Target, an ABM domain-containing protein: MKYIFEIPIKEGYTAEDYAEAWLRASELIQRAPGACGTELHRMIGDPDRLIAIAQWENKASRDAMELQHNPDVAEIVRSAAAFCEIRPIGEFEDPERVVNPSTGH

Starting minibinder, 88 residues: SIFFYIMQAFFQAMDNEPDFDDAIDKLLENPLVREFLKDQLEKYGNDPAEVAKKLAKIAIGDEDPEELKKAIEFFYKLLEKYPELAKQ

This is the structural model for those sequences.
């Protein structure tokens, strides 16, 4: 499954400030069972608007990670609240349909 | 990450809003938040007090009793304002 969220950065702060906090939190979160990677993207045309795309084996694995207290992650979320607002886009199942470039096979 | 969105709102409100009402109203406008709350209530027998304690301990831990008390209050008010709960 994929969890996707948008991160508008507040005035007076930079996307780089958020990316540093995001990396610290993501390194801890990615240790959880079922974590399948995460990535942060900057919006083309708006340098202060990011999206994050996290991948998990299933919703249960991601929920288990979120629904246990991690003091280091909680502190990062608390401190990051000063310079951004996380805006959930949604939770998405595995690809229903996939089209790839032809490989000649 | 719906829960991290709710946690962020709690942390911002804890420093700025004594009664949490504006933060709670903003959260409840989001259909993903409402679905999350529905799922948590169904999982724990539609018991708002129990869900509030659980979510509060996940958000802040139990090492600071004053912050835990504020977190329980925040999550209980959030669950009280959830319209689906009021019908049960």
């Amino acid at each position: 499954m994929k969890y996707i969220f948008e991160i508008p950065i507040k005035e007076g702060y930079t996307a780089e400030d958020y990316a540093e906090a995001w990396l610290r939190a993501s390194e801890l979160i990615q240790r959880a069972p079922g974590a399948c990677g995460t990535e942060l993207h900057r919006m083309i045309g708006d340098p202060d608007r990011l999206i994050a795309i996290a991948q998990w084996e299933n919703k249960a694995s991601r929920d288990a990670m979120e629904l246990q207290h991690n003091p280091d992650v909680a502190e990062i979320v608390r401190s990051a609240a000063a310079f951004c607002e996380i805006r959930p886009i949604g939770e998405f199942e595995d690809p229903e349909r996939v089209v790839n470039p032809s490989t000649g096979h | 990450s719906i829960f991290f969105y709710i946690m962020q709102a709690f942390f911002q409100a804890m420093d700025n809003e004594p009664d949490f009402d504006d933060a709670i109203d903003k959260l409840l406008e989001n259909p993903l938040v409402r679905e999350f709350l529905k799922d948590q209530l169904e999982k724990y027998g539609n018991d708002p007090a129990e869900v509030a304690k659980k979510l509060a301990k996940i958000a802040i831990g139990d090492e600071d009793p004053e912050e835990l008390k504020k977190a329980i209050e925040f999550f209980y008010k959030l669950l009280e304002k959830y319209p689906e709960l009021a019908k049960q």

The site combined a helical surface of the target, including M65, E66, L67, V73, A74, V77 and R78, with strand residues such as Y3, E85, I86 and P88. The binder's N-terminus and helix 1 supplied most of the contacts, with a few residues from the other helices joining in. All structures and effects described here were computed, and none was confirmed by experiment.

Model output for the mutant combining M7Q, Q12E and L32M: improved binding over the starting design. In helix 1, position 7 moved from target A74 to V77, and position 12 traded its contacts with target A81 for a salt bridge to K10. In helix 3, the longer M32 kept target P88 and also reached I89 and G90. No swap could be credited alone, and all three were carried forward as the current lead.

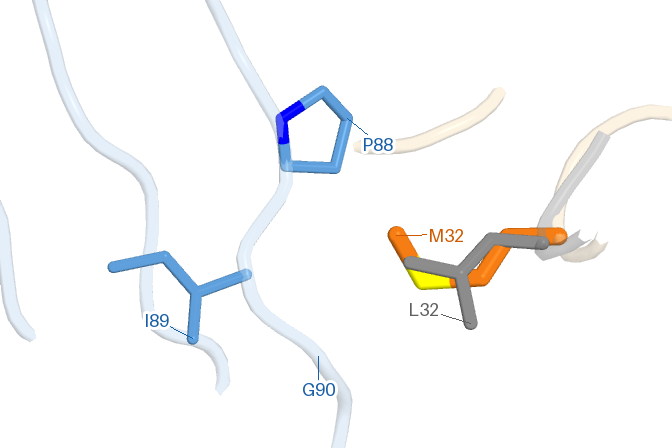
L32M beside target P88, I89 and G90, with the old side chain gray, the new one orange and target residues blue. Here and below, any dashes link polar atoms that lie close in one sampled model; the discussion ignores those that don't recur across predictions.

When F3M was put into the current lead, predicted affinity fell. In helix 1, F3 had rested against target E66 and L67, whereas methionine kept only E66, and binder F11 also lost target A74. A flexible chain probably covered this patch less well than a flat ring.

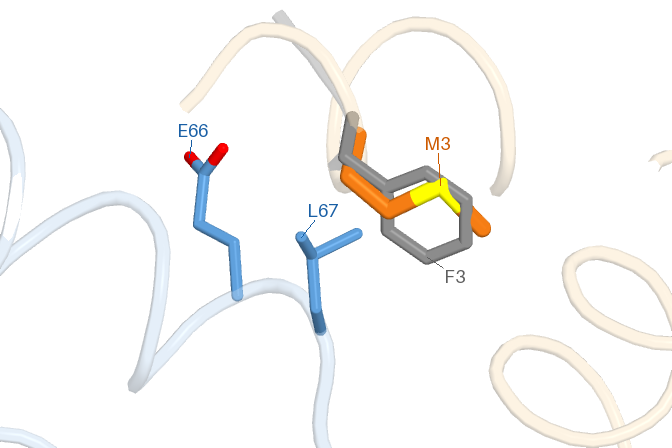
F3M with target E66 and L67.

The F11W mutant's modelled binding fell far short of the current lead's. F11, in helix 1, had spanned target A74, V77 and R78, but tryptophan touched only R78. Binder Q7 also lost target V77, and binder D15 lost a salt bridge to R78. The larger ring apparently could not settle into the same space.

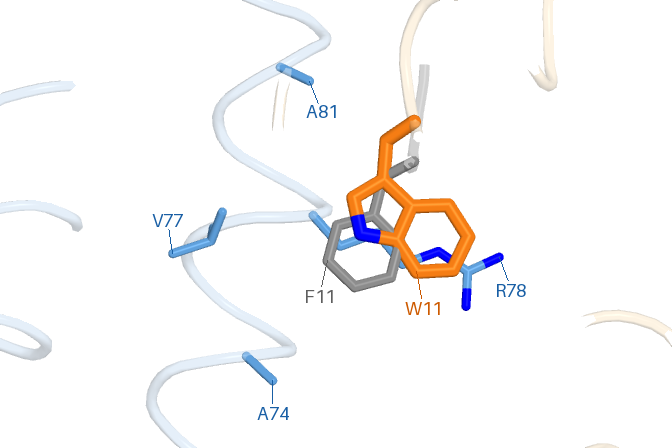
F11W near target A74, V77, R78 and A81.

Tried F3K; binding dropped sharply below the current lead, per the model. Lysine stayed against target E66 and formed hydrogen bonds to the backbone of E66 and Q68, but gave up L67. The new polar contacts seemed a poor substitute for the ring's hydrophobic packing.

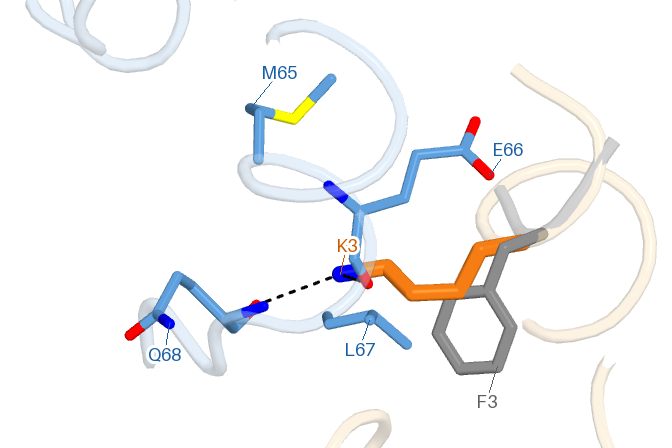
F3K alongside target M65, E66, L67 and Q68.

The F3L mutant, set against the current lead, was a much weaker predicted binder. It could not be placed reliably on the target, leaving no contacts to compare with those of F3 on target E66 and L67. Together with the methionine result, this suggested that hydrophobicity alone was not enough at binder position 3.

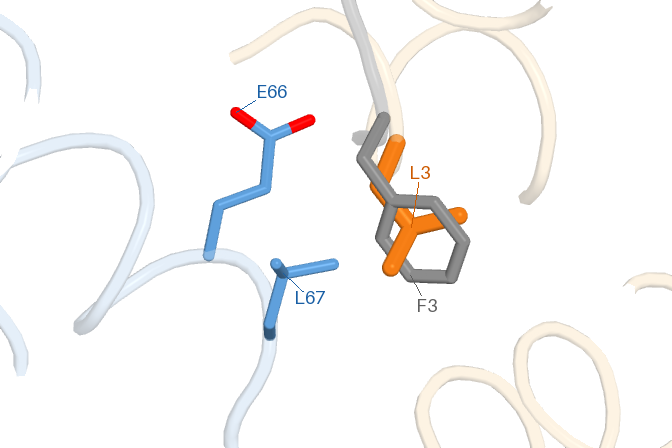
F3L with target E66 and L67.

Model output for S1V, F3D and L55W together: severely impaired binding relative to the current lead. Binder S1 had hydrogen-bonded to target Y3 and E66, while L55, in helix 4, had only grazed target L67. The mutant's position on the target was uncertain. Replacing the F3 ring with an acid near target E66 was a plausible cause, though it was not tested alone.

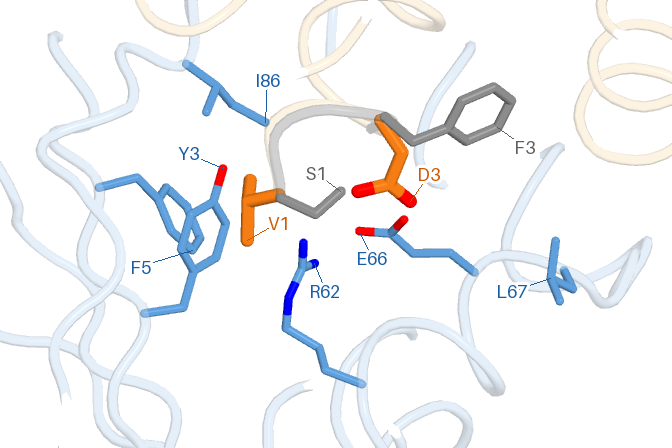
S1V and F3D, with target residues including Y3, R62, E66 and L67.

With S1A in the binder, predicted affinity held at about the current lead's level. The N-terminal residue lost its side-chain hydrogen bond to target E66, but alanine bonded to Y3 and E66 through its backbone and lay against Y3 and E91. The hydroxyl looked dispensable in this setting. The swap was not kept.

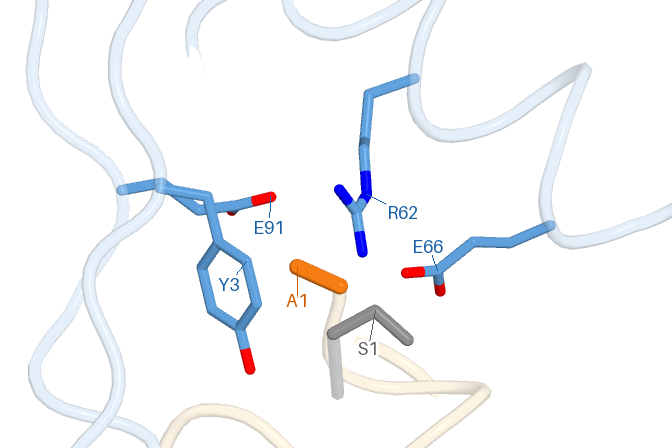
S1A among target Y3, R62, E66 and E91.

The E67D mutant's computed binding roughly paralleled the current lead's. Binder E67, in helix 5, had formed a salt bridge with target R78, while the shorter aspartate made no lasting contact. That bridge therefore seemed to contribute little, and E67 stayed.

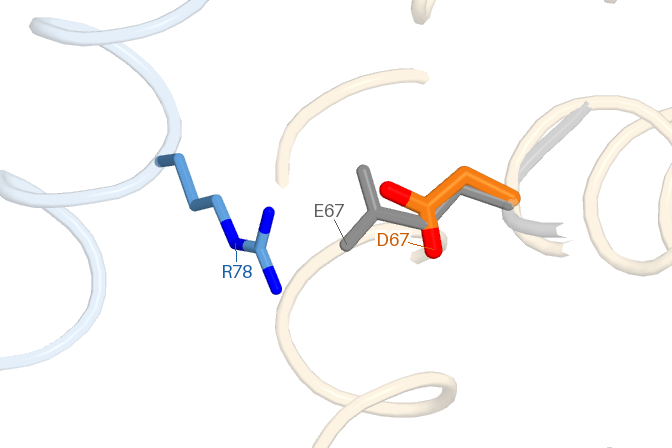
E67D and target R78.

Tried I2S; binding rose far above the current lead, per the model. In the N-terminal loop, I2 had leaned on target P88 and made a backbone hydrogen bond to Y3. Serine only brushed target Y3, E66 and P88, yet its neighbour S1 gained backbone hydrogen bonds to target R62, D63 and E66. Removing the branched side chain may have let the terminus settle against that helix. This mutant became the current lead.

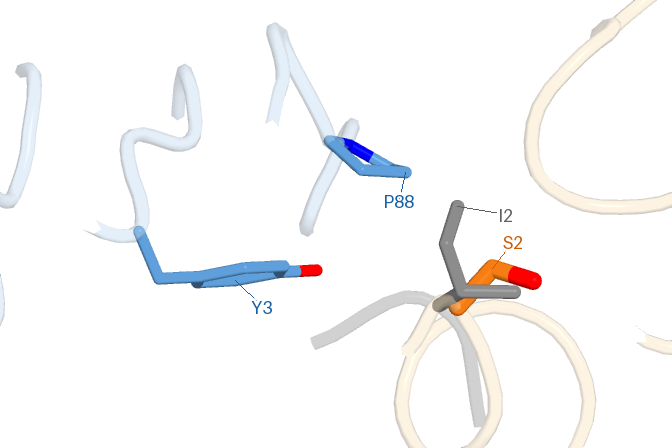
I2S near target Y3 and P88.

Set against this new lead, the F4L mutant was predicted to be a far weaker binder. F4, in helix 1, had nestled among target I29, M65, E66 and V73, with a backbone hydrogen bond to E66. Leucine made only glancing contact with target I29, R62, E66 and V77, and was probably too small to fill this largely hydrophobic pocket.

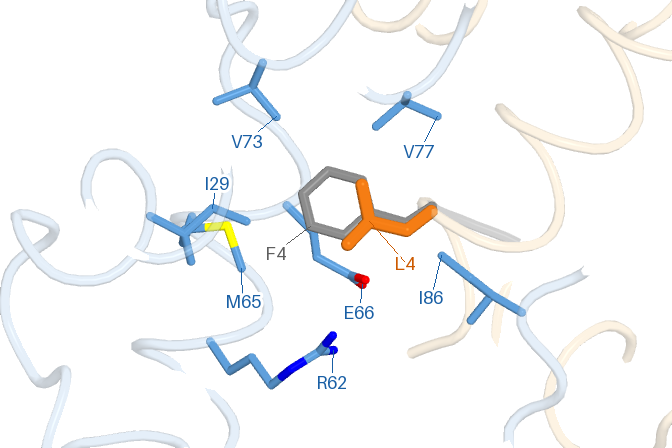
F4L, with target residues including I29, M65, E66 and V73.

Model output for S1E, F4W and F36L together: much poorer binding than the current lead. E1 kept fewer of the terminal hydrogen bonds and brought a negative charge close to target D63 and E66. In helix 3, L36 lost the contact F36 had made with target L67, whereas W4 preserved those of F4. Charge repulsion and lost packing were both plausible causes, but the three effects could not be separated.

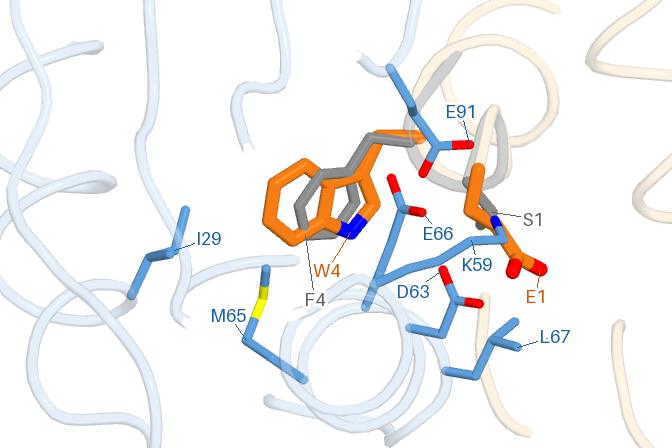
S1E and F4W, with target residues including I29, D63, M65 and E66.

When D39E went into the current lead, expected affinity stayed about the same. D39, in helix 3, had no stable partner on the target. The longer glutamate formed a salt bridge with target K59 but also approached D63, so attraction and repulsion may have cancelled. The swap was set aside.

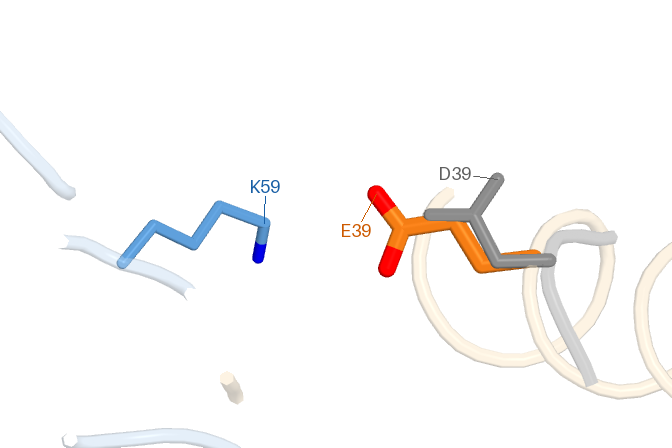
D39E and target K59.

The Q40R mutant underperformed the current lead in predicted binding. Both glutamine and arginine at this helix 3 position only skimmed target L67. Binder M32 lost its contact with target E91, but the local contacts offered no clear explanation.

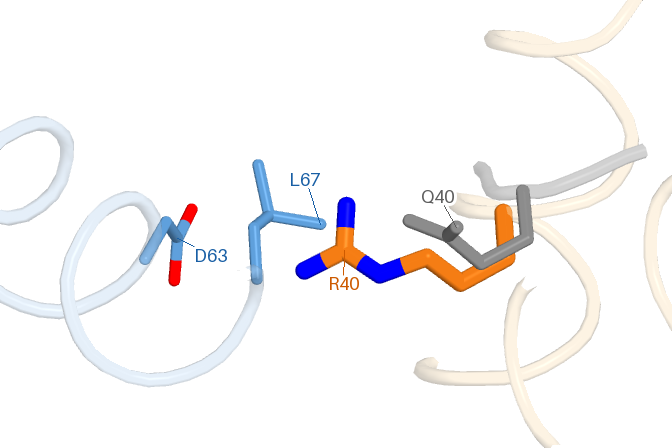
Q40R near target D63 and L67.

Tried Y5R, F11L and E67N together; binding dropped far below the current lead, per the model. In helix 1, binder Y5 had lain along target E85, R87 and P88, and F11 had covered target A74, V77 and R78, while binder E67 had paired with R78. The mutant found no trustworthy placement, so its new contacts could not be read. Losing two aromatic rings may have undermined the packing of helix 1, but none of these swaps was tested alone.

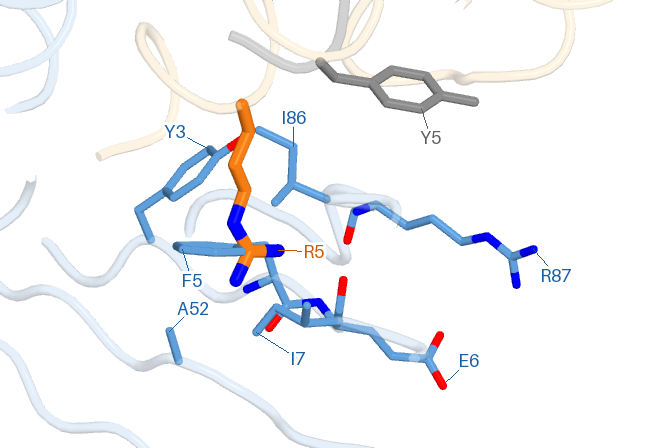
Y5R, with the mutant laid onto the earlier design's pose, near target residues including Y3, F5, I86 and R87.

The I58L mutant, compared with the current lead, was a weaker binder in the model. In helix 4, leucine retained isoleucine's contacts with target L67 and Q68 and its backbone hydrogen bond to H69, and added packing against H69. However, binder F3 lost target L67, and binder Y5 lost target E85 and R87. The altered branching may have shifted helix 1 at a cost greater than the local gain.

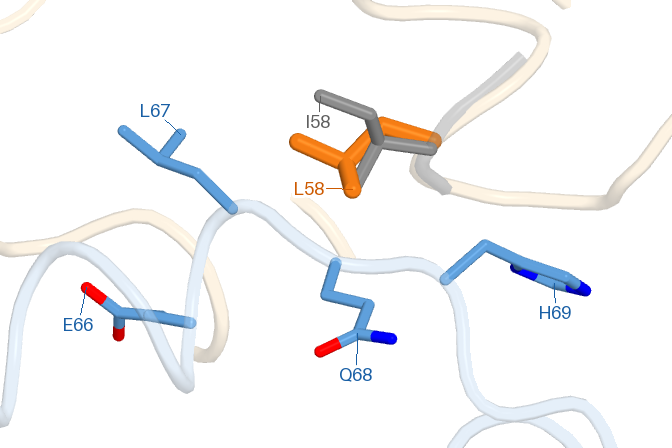
I58L alongside target E66, L67, Q68 and H69.

Model output for the mutant carrying F3M, P31R and D62E: far weaker binding than the current lead. No dependable bound arrangement emerged. Neither binder P31, in helix 3, nor D62, in a loop, had held a steady contact with the target. F3M removed the ring covering target E66 and L67 and had already hurt an earlier lead, making it a likely contributor.

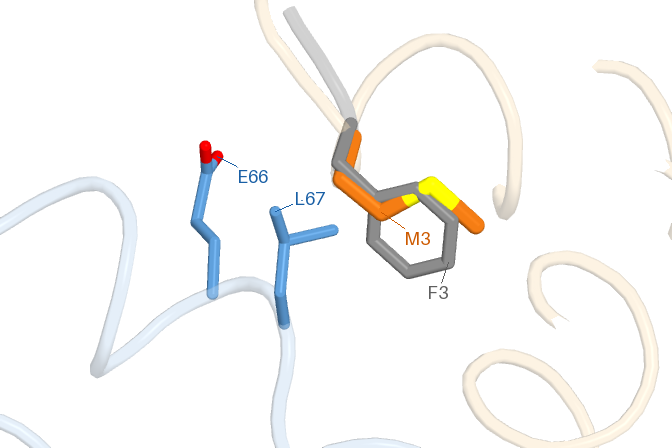
F3M, with the mutant laid onto the earlier design's pose, beside target E66 and L67.

Putting S1Y, F11H and N30L into the current lead made predicted affinity fall steeply. Y1 lay against target D63 and L67 but lacked serine's hydrogen bonds to Y3 and E66. H11 kept target R78 while losing A74 and V77, and binder Q7 and Q8 also came off V77. In a loop, L30 lost asparagine's faint contact with target P88. Either the disturbed terminus or the uncovered hydrophobic patch could have been responsible.

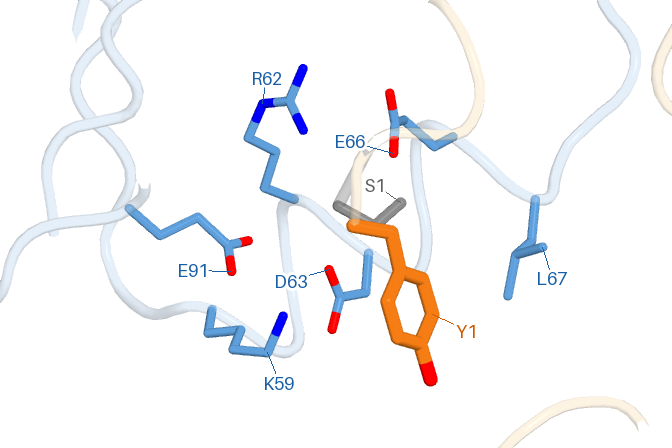
S1Y, with target residues including R62, D63, E66 and L67.

The Q7Y mutant's modelled binding trailed far behind the current lead's. Tyrosine kept glutamine's contact with target V77 and added A74. Nearby in helix 1, however, F11 lost target V77 and Q8 lost its hydrogen bond to the backbone of target C84. The bulky ring may have crowded its neighbours out of place.

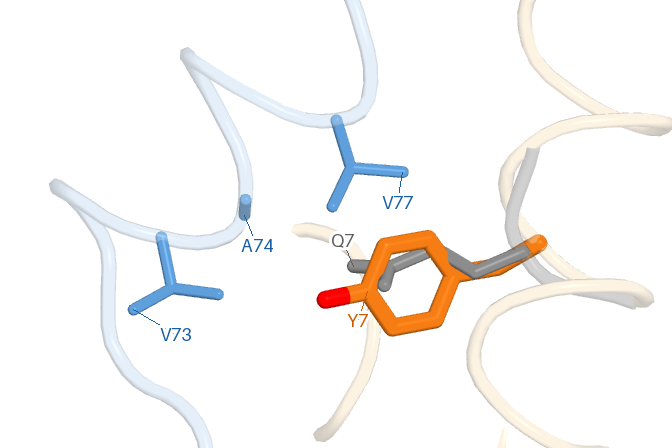
Q7Y near target V73, A74 and V77.

The best design carried I2S, M7Q, Q12E and L32M. It was predicted to bind far better than the start, with a confidently modelled interface.

Final sequence: SSFFYIQQAFFEAMDNEPDFDDAIDKLLENPMVREFLKDQLEKYGNDPAEVAKKLAKIAIGDEDPEELKKAIEFFYKLLEKYPELAKQ

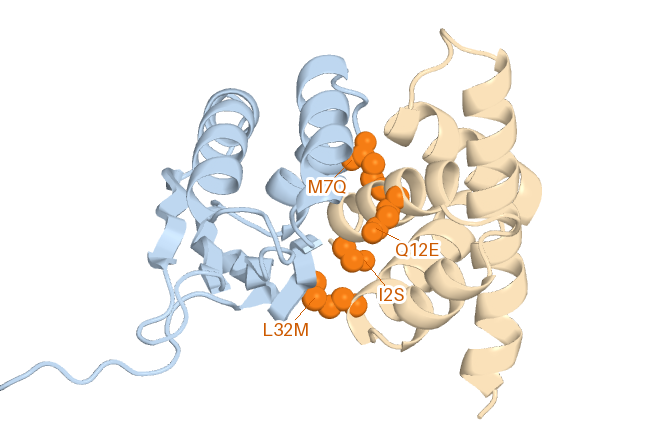
The whole final complex, with the target pale blue, the binder pale orange and side chains that differ from the start as orange spheres.

The predictions favored a binder whose helix 1 presented three phenylalanines: F3 on target E66 and L67, F4 among I29, M65 and V73, and F11 across A74, V77 and R78. They also favored a small-residue N-terminus, with serine at position 2 and serine at position 1 (alanine did as well in an earlier lead), whose backbone could bond to the target. Binder Y5, Q8 and M32 lined the target's strand, while F36 and I58 covered target L67. Q7, E12 and M32 were supported only as a group.

The predictions disfavored non-aromatic replacements at binder positions 3 and 4, tryptophan at 11, tyrosine at 7, arginine at 40 and leucine at 58. Acidic or bulky residues at position 1 were suspect, though seen only in combinations. Gaining a salt bridge at position 39 or losing one at 67 mattered little. Overall, predicted binding was best with the three rings closely fitted and the N-terminus unobstructed.